Scientist: The target is a helix-turn-helix domain-containing protein from Oxalobacteraceae: MDDEVMAVLIGLLEALWRIEAAQPGKPCSLAKLSKQSQRPMSVLRRQLLMLVEAGWVELSLDEGGITGSVRLSAAGLRLTGELFT

The starting minibinder is: MSVKELIEEIKKLIDELEKKPNDSEIIAKLDKKIKELANKFGIDYEELAEILSKAAKKGDKLYAKLRLYFIFAALEKGDIEKVKKLGEEYAKSQ

A model of the two together, with the target as the first chain:
């Protein structure tokens, strides 16, 4: 259970890390991330909010609060560098 | 030394310990920094050490690292209630 949550969050952080490496400084759309990760938008948003609370992710929601974009914060960039390199 | 600086030192020592498991000098330095961190928040050293130990417990190396980093993030915010809650969650998963 706990390891399952950690695996999910690590996978999400790794996806964000790879996106940042490919297109530095460019936010990723939630719709794209939802499709690529095969995660329903509601599940993805809850997982991202855990990372926002930790200060690792910056989430920008569009009008309506359903779609938006996401990027690693400065702390998230340091974290993902420490985890994946 | 600030909380953030203590946490960064602890992270470095944990990385060093991964390369040299059971190195008594690294273990002693790590223990000292954990004591300093506990003193900064006025919390029990043994309680904090147990929380960190449970987070770092066996299993996938990346999972343990992420568990530790959630605790460190809460400590940097001064959210001791969150630190203890995380410790309880990690203890339950054993």

Where do they meet?

Colleague: The target offers a largely helical, hydrophobic patch including M6, I10, W56 and L83, bordered by acidic D2, D3, E53 and E82. The binder lays helix 4 across it, with helix 5 at the edge. All the structures and binding changes here are computed, not measured.

Scientist: Classify the mutant combining K11R, L62Y, A73L and S93Y as affinity-enhancing, affinity-reducing or neutral.

Colleague: Strongly affinity-reducing, by prediction. Originally, binder L62 meets target I10 and L83, A73 meets target A54, S93 meets target D2, and K11 grazes target E82. The mutant cannot be placed reliably. Larger side chains may crowd the interface, but no single mutation can be blamed.

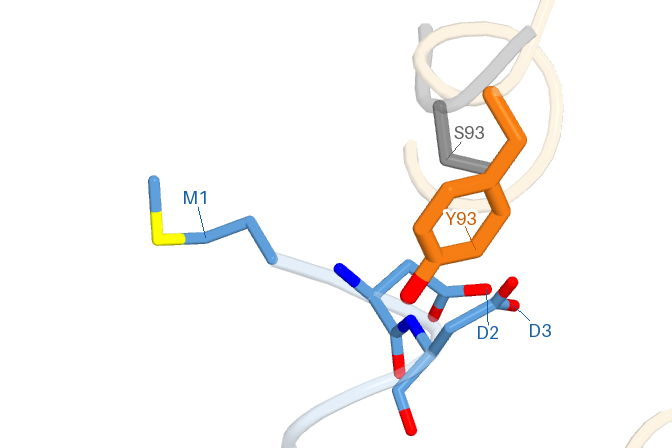
Binder S93Y, laid onto the earlier pose near target M1, D2 and D3, with the old side chain gray, the new orange and target residues blue. Here and below, any dashes link polar atoms that lie close in one sampled model; the text goes by what most predictions agree on, which may be fewer bonds.

Scientist: Should Y69F be considered a gain-of-binding mutation?

Colleague: No, predicted binding is neutral. Both rings lie against target W56, L79 and E82. Phenylalanine gives up the hydrogen bond to E82 and adds target L83, while binder L66 loses target L13. These changes may offset each other. The starting design remains the current lead.

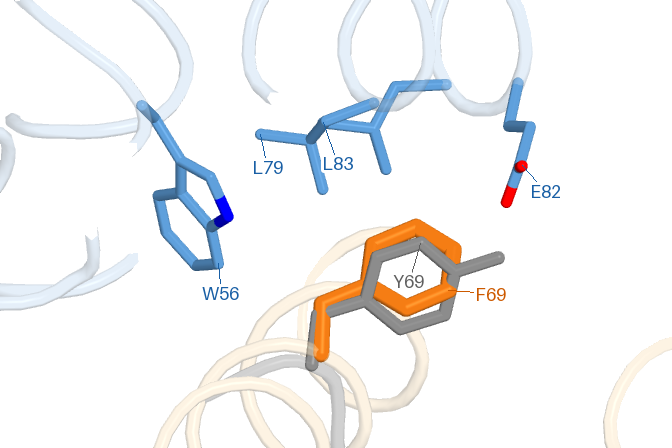
Binder Y69F beside target W56, L79, E82 and L83.

Scientist: Tell me whether Y63A gains or loses affinity.

Colleague: It gains predicted affinity and becomes the current lead. Tyrosine covers target D3, M6, A7 and I10, whereas alanine only brushes M6 and I10. Lost contacts don't explain a gain, though the bulky ring may keep helix 4 from settling comfortably.

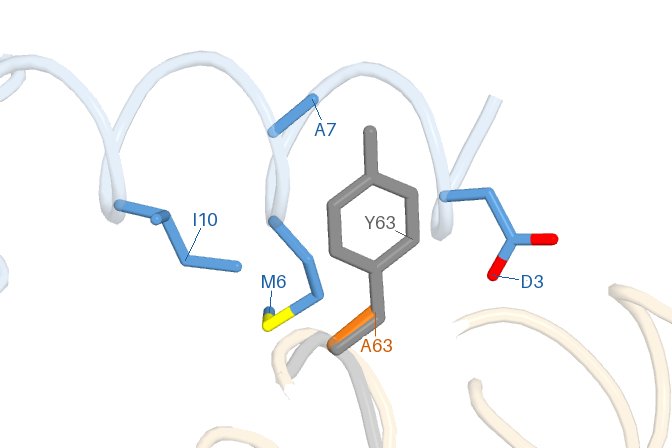
Binder Y63A beside target D3, M6, A7 and I10.

Scientist: Rate R67M, Y69K, K77H and Y90W together as positive, negative or null for affinity.

Colleague: Strongly negative, the prediction says, and the pose changes. Binder R67's salt bridge to target D3 passes to K69, which leaves Y69's place on target W56 and L79 for M67 to skim. Binder H77 loses the hydrogen bond to target E53's backbone, and W90 loses target D2. Moving the positive charge may encourage this rearrangement, but nothing isolates it.

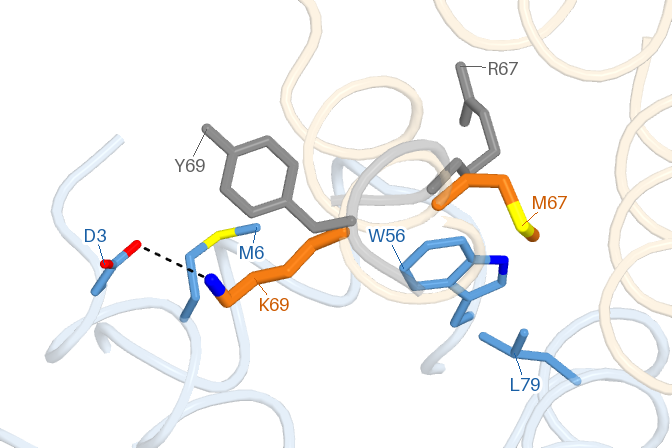
Binder Y69K and R67M near target D3, M6, W56 and L79, with the old binder laid onto the new pose.

Scientist: With Y63A in place, would Y69F bind better or worse than the current lead?

Colleague: Neither; it is predicted to bind about the same and isn't kept. Again the ring trades its hydrogen bond to target E82 for contact with L83, and binder A63 now rests on target M6. The hydroxyl seems dispensable in both backgrounds.

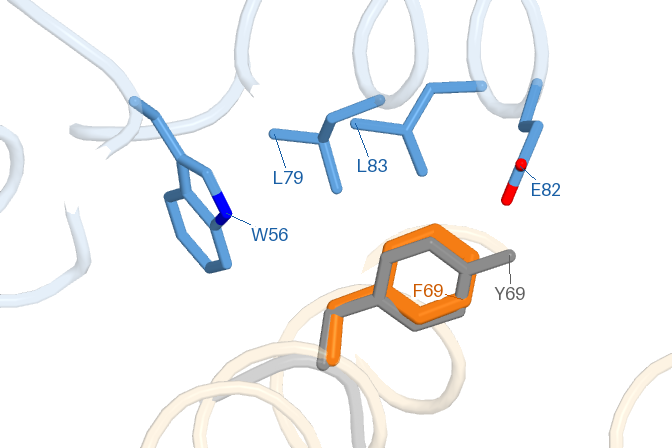
Binder Y69F among target W56, L79, E82 and L83.

Scientist: How would you classify L66I: enhancing, reducing or neutral?

Colleague: It sharply reduces computed affinity. Leucine reaches target M6, I10, L13 and W56; isoleucine retains only M6 and W56, in a different pose. They are equally large, so branching next to the backbone probably fits this hydrophobic center poorly.

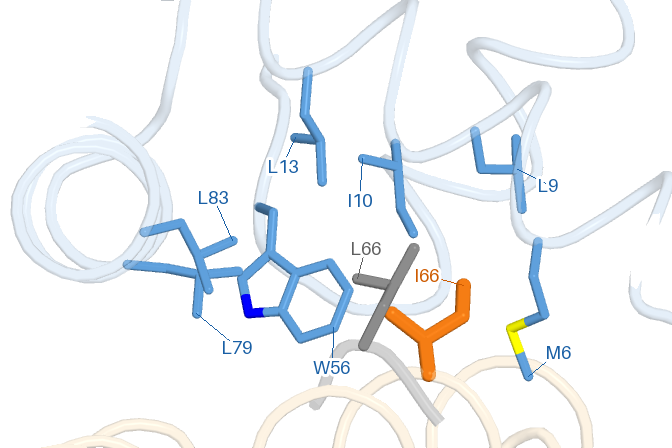
Binder L66I amid target M6, I10, L13 and W56.

Scientist: Does L66V count as a gain of binding?

Colleague: No, it is predicted to lose binding heavily. No dependable pose emerges to compare with leucine's. Valine branches like isoleucine and is shorter, again suggesting that this position needs reach and shape as well as hydrophobicity.

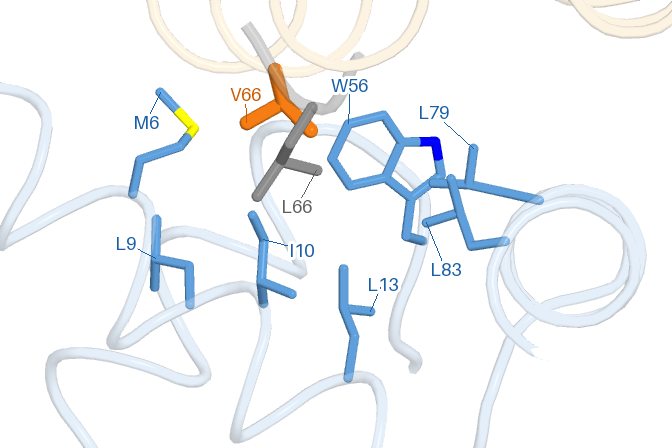
Binder L66V with target M6, I10, L13 and W56.

Scientist: Does E8K gain or lose affinity?

Colleague: It loses much of its predicted affinity. Binder E8, on helix 1, sits near the like charge of target E82, so reversal might seem helpful. Yet lysine finds no steady partner, the pose shifts, binder Y69 loses its packing against E82, and S93 its hydrogen bond to target D2. The contacts don't reveal why.

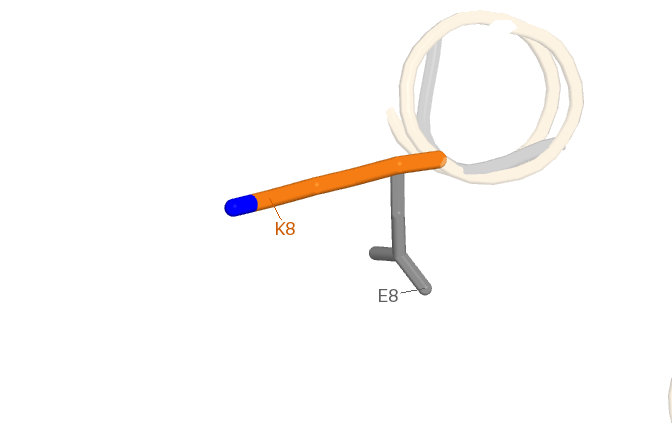
Binder E8K, with the old binder laid onto the new pose and no target residue close enough to draw.

Scientist: Rate R67D for affinity: positive, negative or null?

Colleague: Very negative, as modelled. Arginine forms a salt bridge with target D3 and leans on M6, while the mutant has no trustworthy placement. Aspartate probably forfeits both interactions and repels this acidic edge.

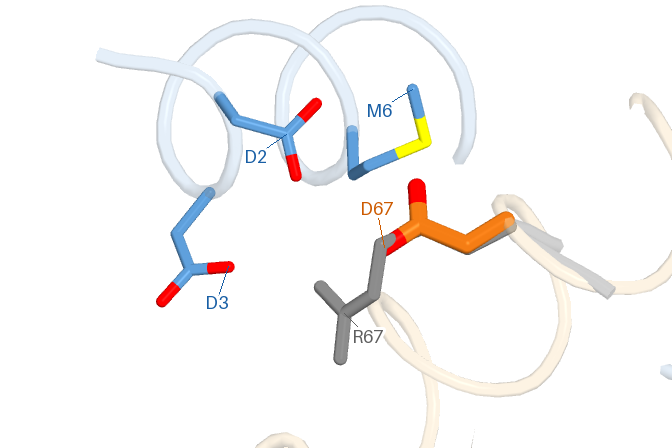
Binder R67D, laid onto the earlier pose beside target D2, D3 and M6.

Scientist: Would S93R bind better or worse than the current lead?

Colleague: About the same in the prediction, so serine stays. Near the end of helix 5, arginine still touches target D2 but swaps the hydrogen bond to it for a salt bridge with target D3, apparently an even exchange.

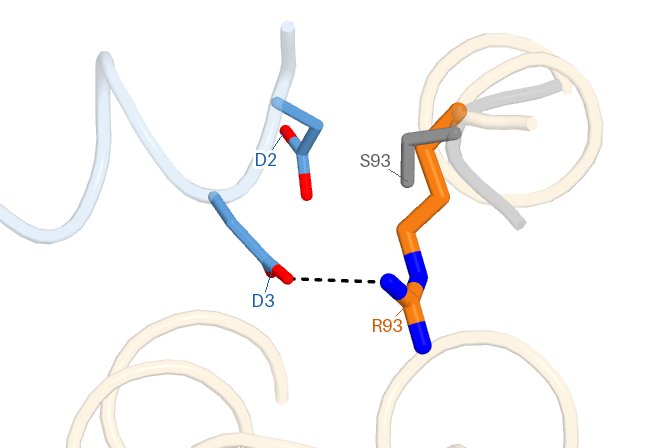
Binder S93R beside target D2 and D3.

Scientist: Classify K57L by its effect on affinity.

Colleague: Predicted neutral, and not carried forward. This binder loop position makes no lasting target contact as either lysine or leucine, which probably explains the indifference.

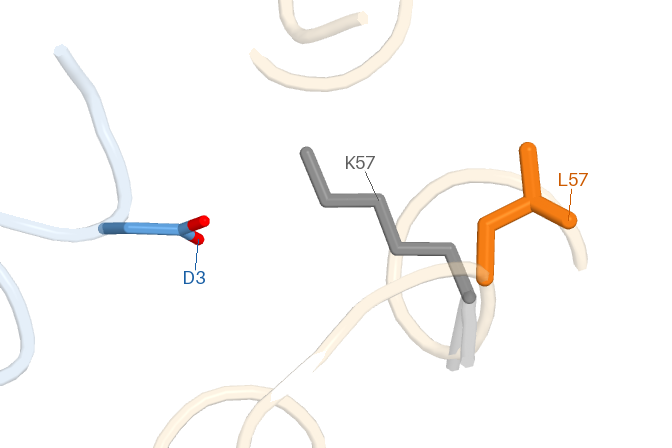
Binder K57L with target D3.

Scientist: Should R67M be considered a gain-of-binding mutation?

Colleague: No, it loses predicted binding. Methionine keeps contact with target M6 but cannot form the salt bridge to D3. Binder F70 and E89 pick up target M1, while A73 loses target A54 and S93 its hydrogen bond to target D2. The loss is milder than with aspartate, suggesting that positive charge suits this position best and negative charge least.

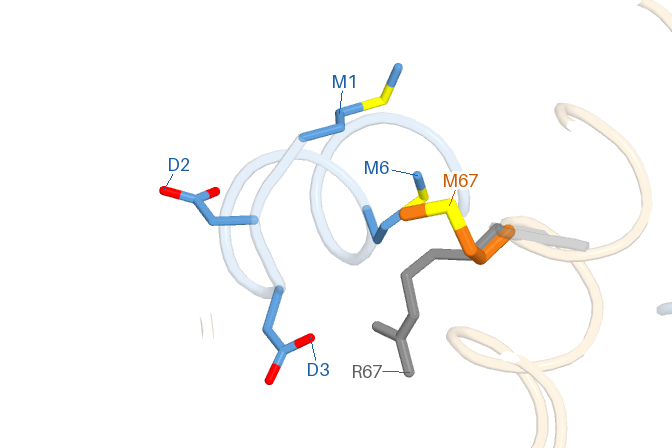
Binder R67M beside target M1, D2, D3 and M6.

Scientist: Tell me whether combining L62K, A63I, K65L and K77Q gains or loses affinity.

Colleague: It gains computed affinity and becomes the current lead. Binder K62 keeps target I10 and exchanges L83 for F84, presumably using its hydrocarbon stem. Binder I63 nestles against target D3, M6 and I10, perhaps filling space without tyrosine's bulk. Binder L65 gives target L83 a fully nonpolar partner, and Q77 preserves the hydrogen bond to target E53's backbone. Elsewhere, binder Y69 gains target L83 and Y90 gains target M6, while S93 loses its hydrogen bond to target D2. The credit belongs to the set.

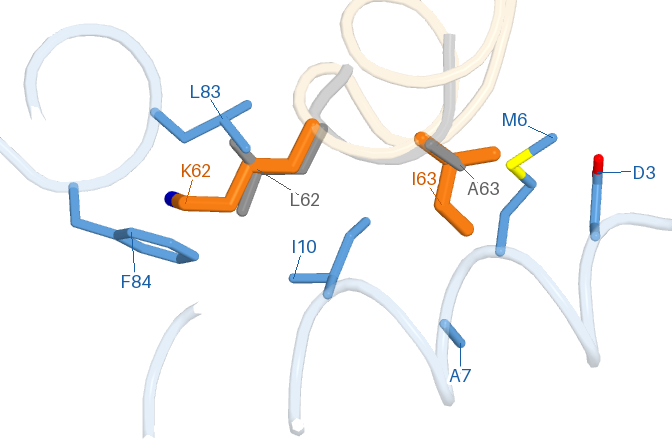
Binder L62K and A63I with target D3, M6, I10, L83 and F84.

Scientist: Is E8Y positive, negative or null for affinity?

Colleague: Most likely null, by prediction, so glutamate stays. Tyrosine removes the like charge near target E82 without making a stable contact. The earlier E8K loss therefore seems to come from adding lysine rather than removing glutamate.

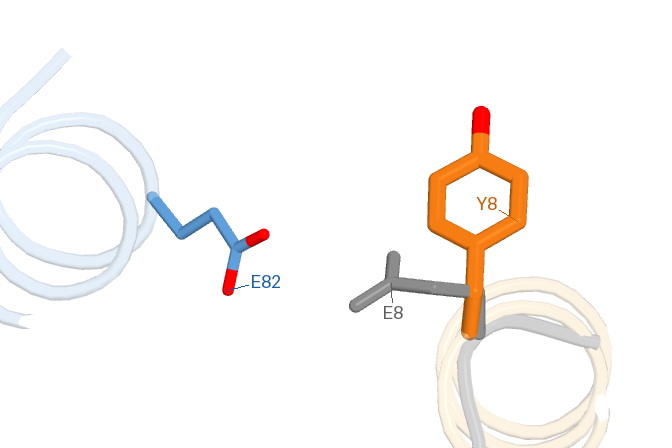
Binder E8Y with target E82.

Scientist: Would a mutant with K62A, L65I, L66F and F70K bind better or worse?

Colleague: It is expected to bind far worse, and its pose is unresolved. In the current lead, binder K62 and L65 cover target I10, L83 and F84, L66 meets target M6, I10 and W56, and F70 spans target M1, M6, L9, A54 and W56. Burying lysine there is plausibly costly, although the other mutations may contribute.

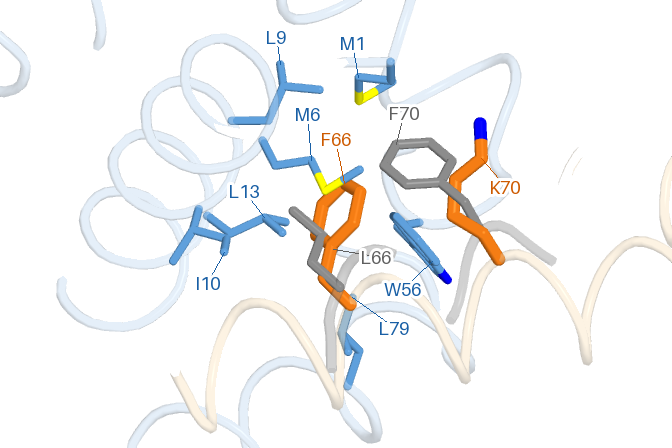
Binder L66F and F70K with target M6, L9, I10 and W56.

Scientist: Classify the combination of L66W, R67F, F70P and Q77H.

Colleague: Predicted to be severely affinity-reducing, with no credible pose. It replaces the binder's central hydrophobic pair, its salt bridge to target D3 and its hydrogen-bond donor to target E53. Proline could disrupt helix 4 and tryptophan could overcrowd the center, but their effects can't be separated.

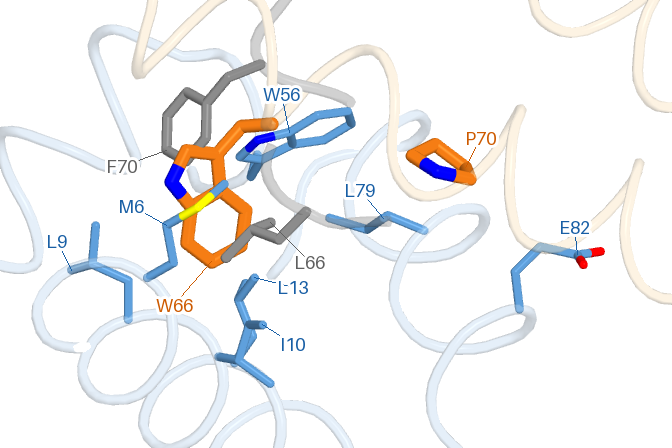
Binder L66W and F70P with target M6, L9, I10 and W56.

Scientist: Do K62I, I63V, L65S and A73I together give a gain of binding?

Colleague: No, modelled binding falls steeply, and the binder sits differently. Its residue 62 moves from target I10 and F84 to M50, 63 from target D3, M6 and I10 to A54, and 65 from target L83 to M1 and M6. Binder I73 loses alanine's contacts with target A54 and W56. Crowding at 73 or lost hydrophobic surface at 65 could be responsible.

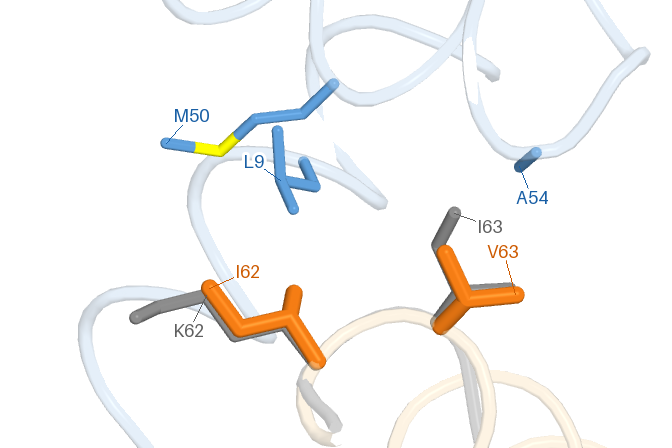
Binder I63V and K62I near target L9, M50 and A54, with the old binder laid onto the new pose.

Scientist: Which design is best overall?

Colleague: The one carrying L62K, Y63I, K65L and K77Q relative to the start. It has a confidently modelled interface and is predicted to bind far better than the starting design: MSVKELIEEIKKLIDELEKKPNDSEIIAKLDKKIKELANKFGIDYEELAEILSKAAKKGDKKIALLRLYFIFAALEQGDIEKVKKLGEEYAKSQ

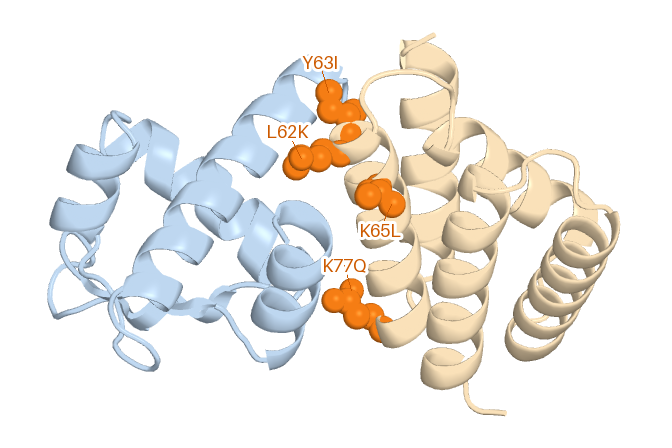
The final complex, with the target pale blue, the binder pale orange and side chains differing from the start as orange spheres.

Scientist: So what does this target want from a binder?

Colleague: The predictions favor a helix presenting L66 and F70 to the patch around target M6 and W56, an aromatic ring at 69 against target W56 and L79, and R67 paired with target D3. At binder 63 they prefer something smaller than tyrosine. Binder K62, I63, L65 and Q77 are supported as a group, and the case for F70 and a small residue at 73 rests on contacts and combined mutants. They argue against isoleucine or valine at 66, removing or reversing the charge at 67, and lysine at 8, and more tentatively against lysine or proline at 70.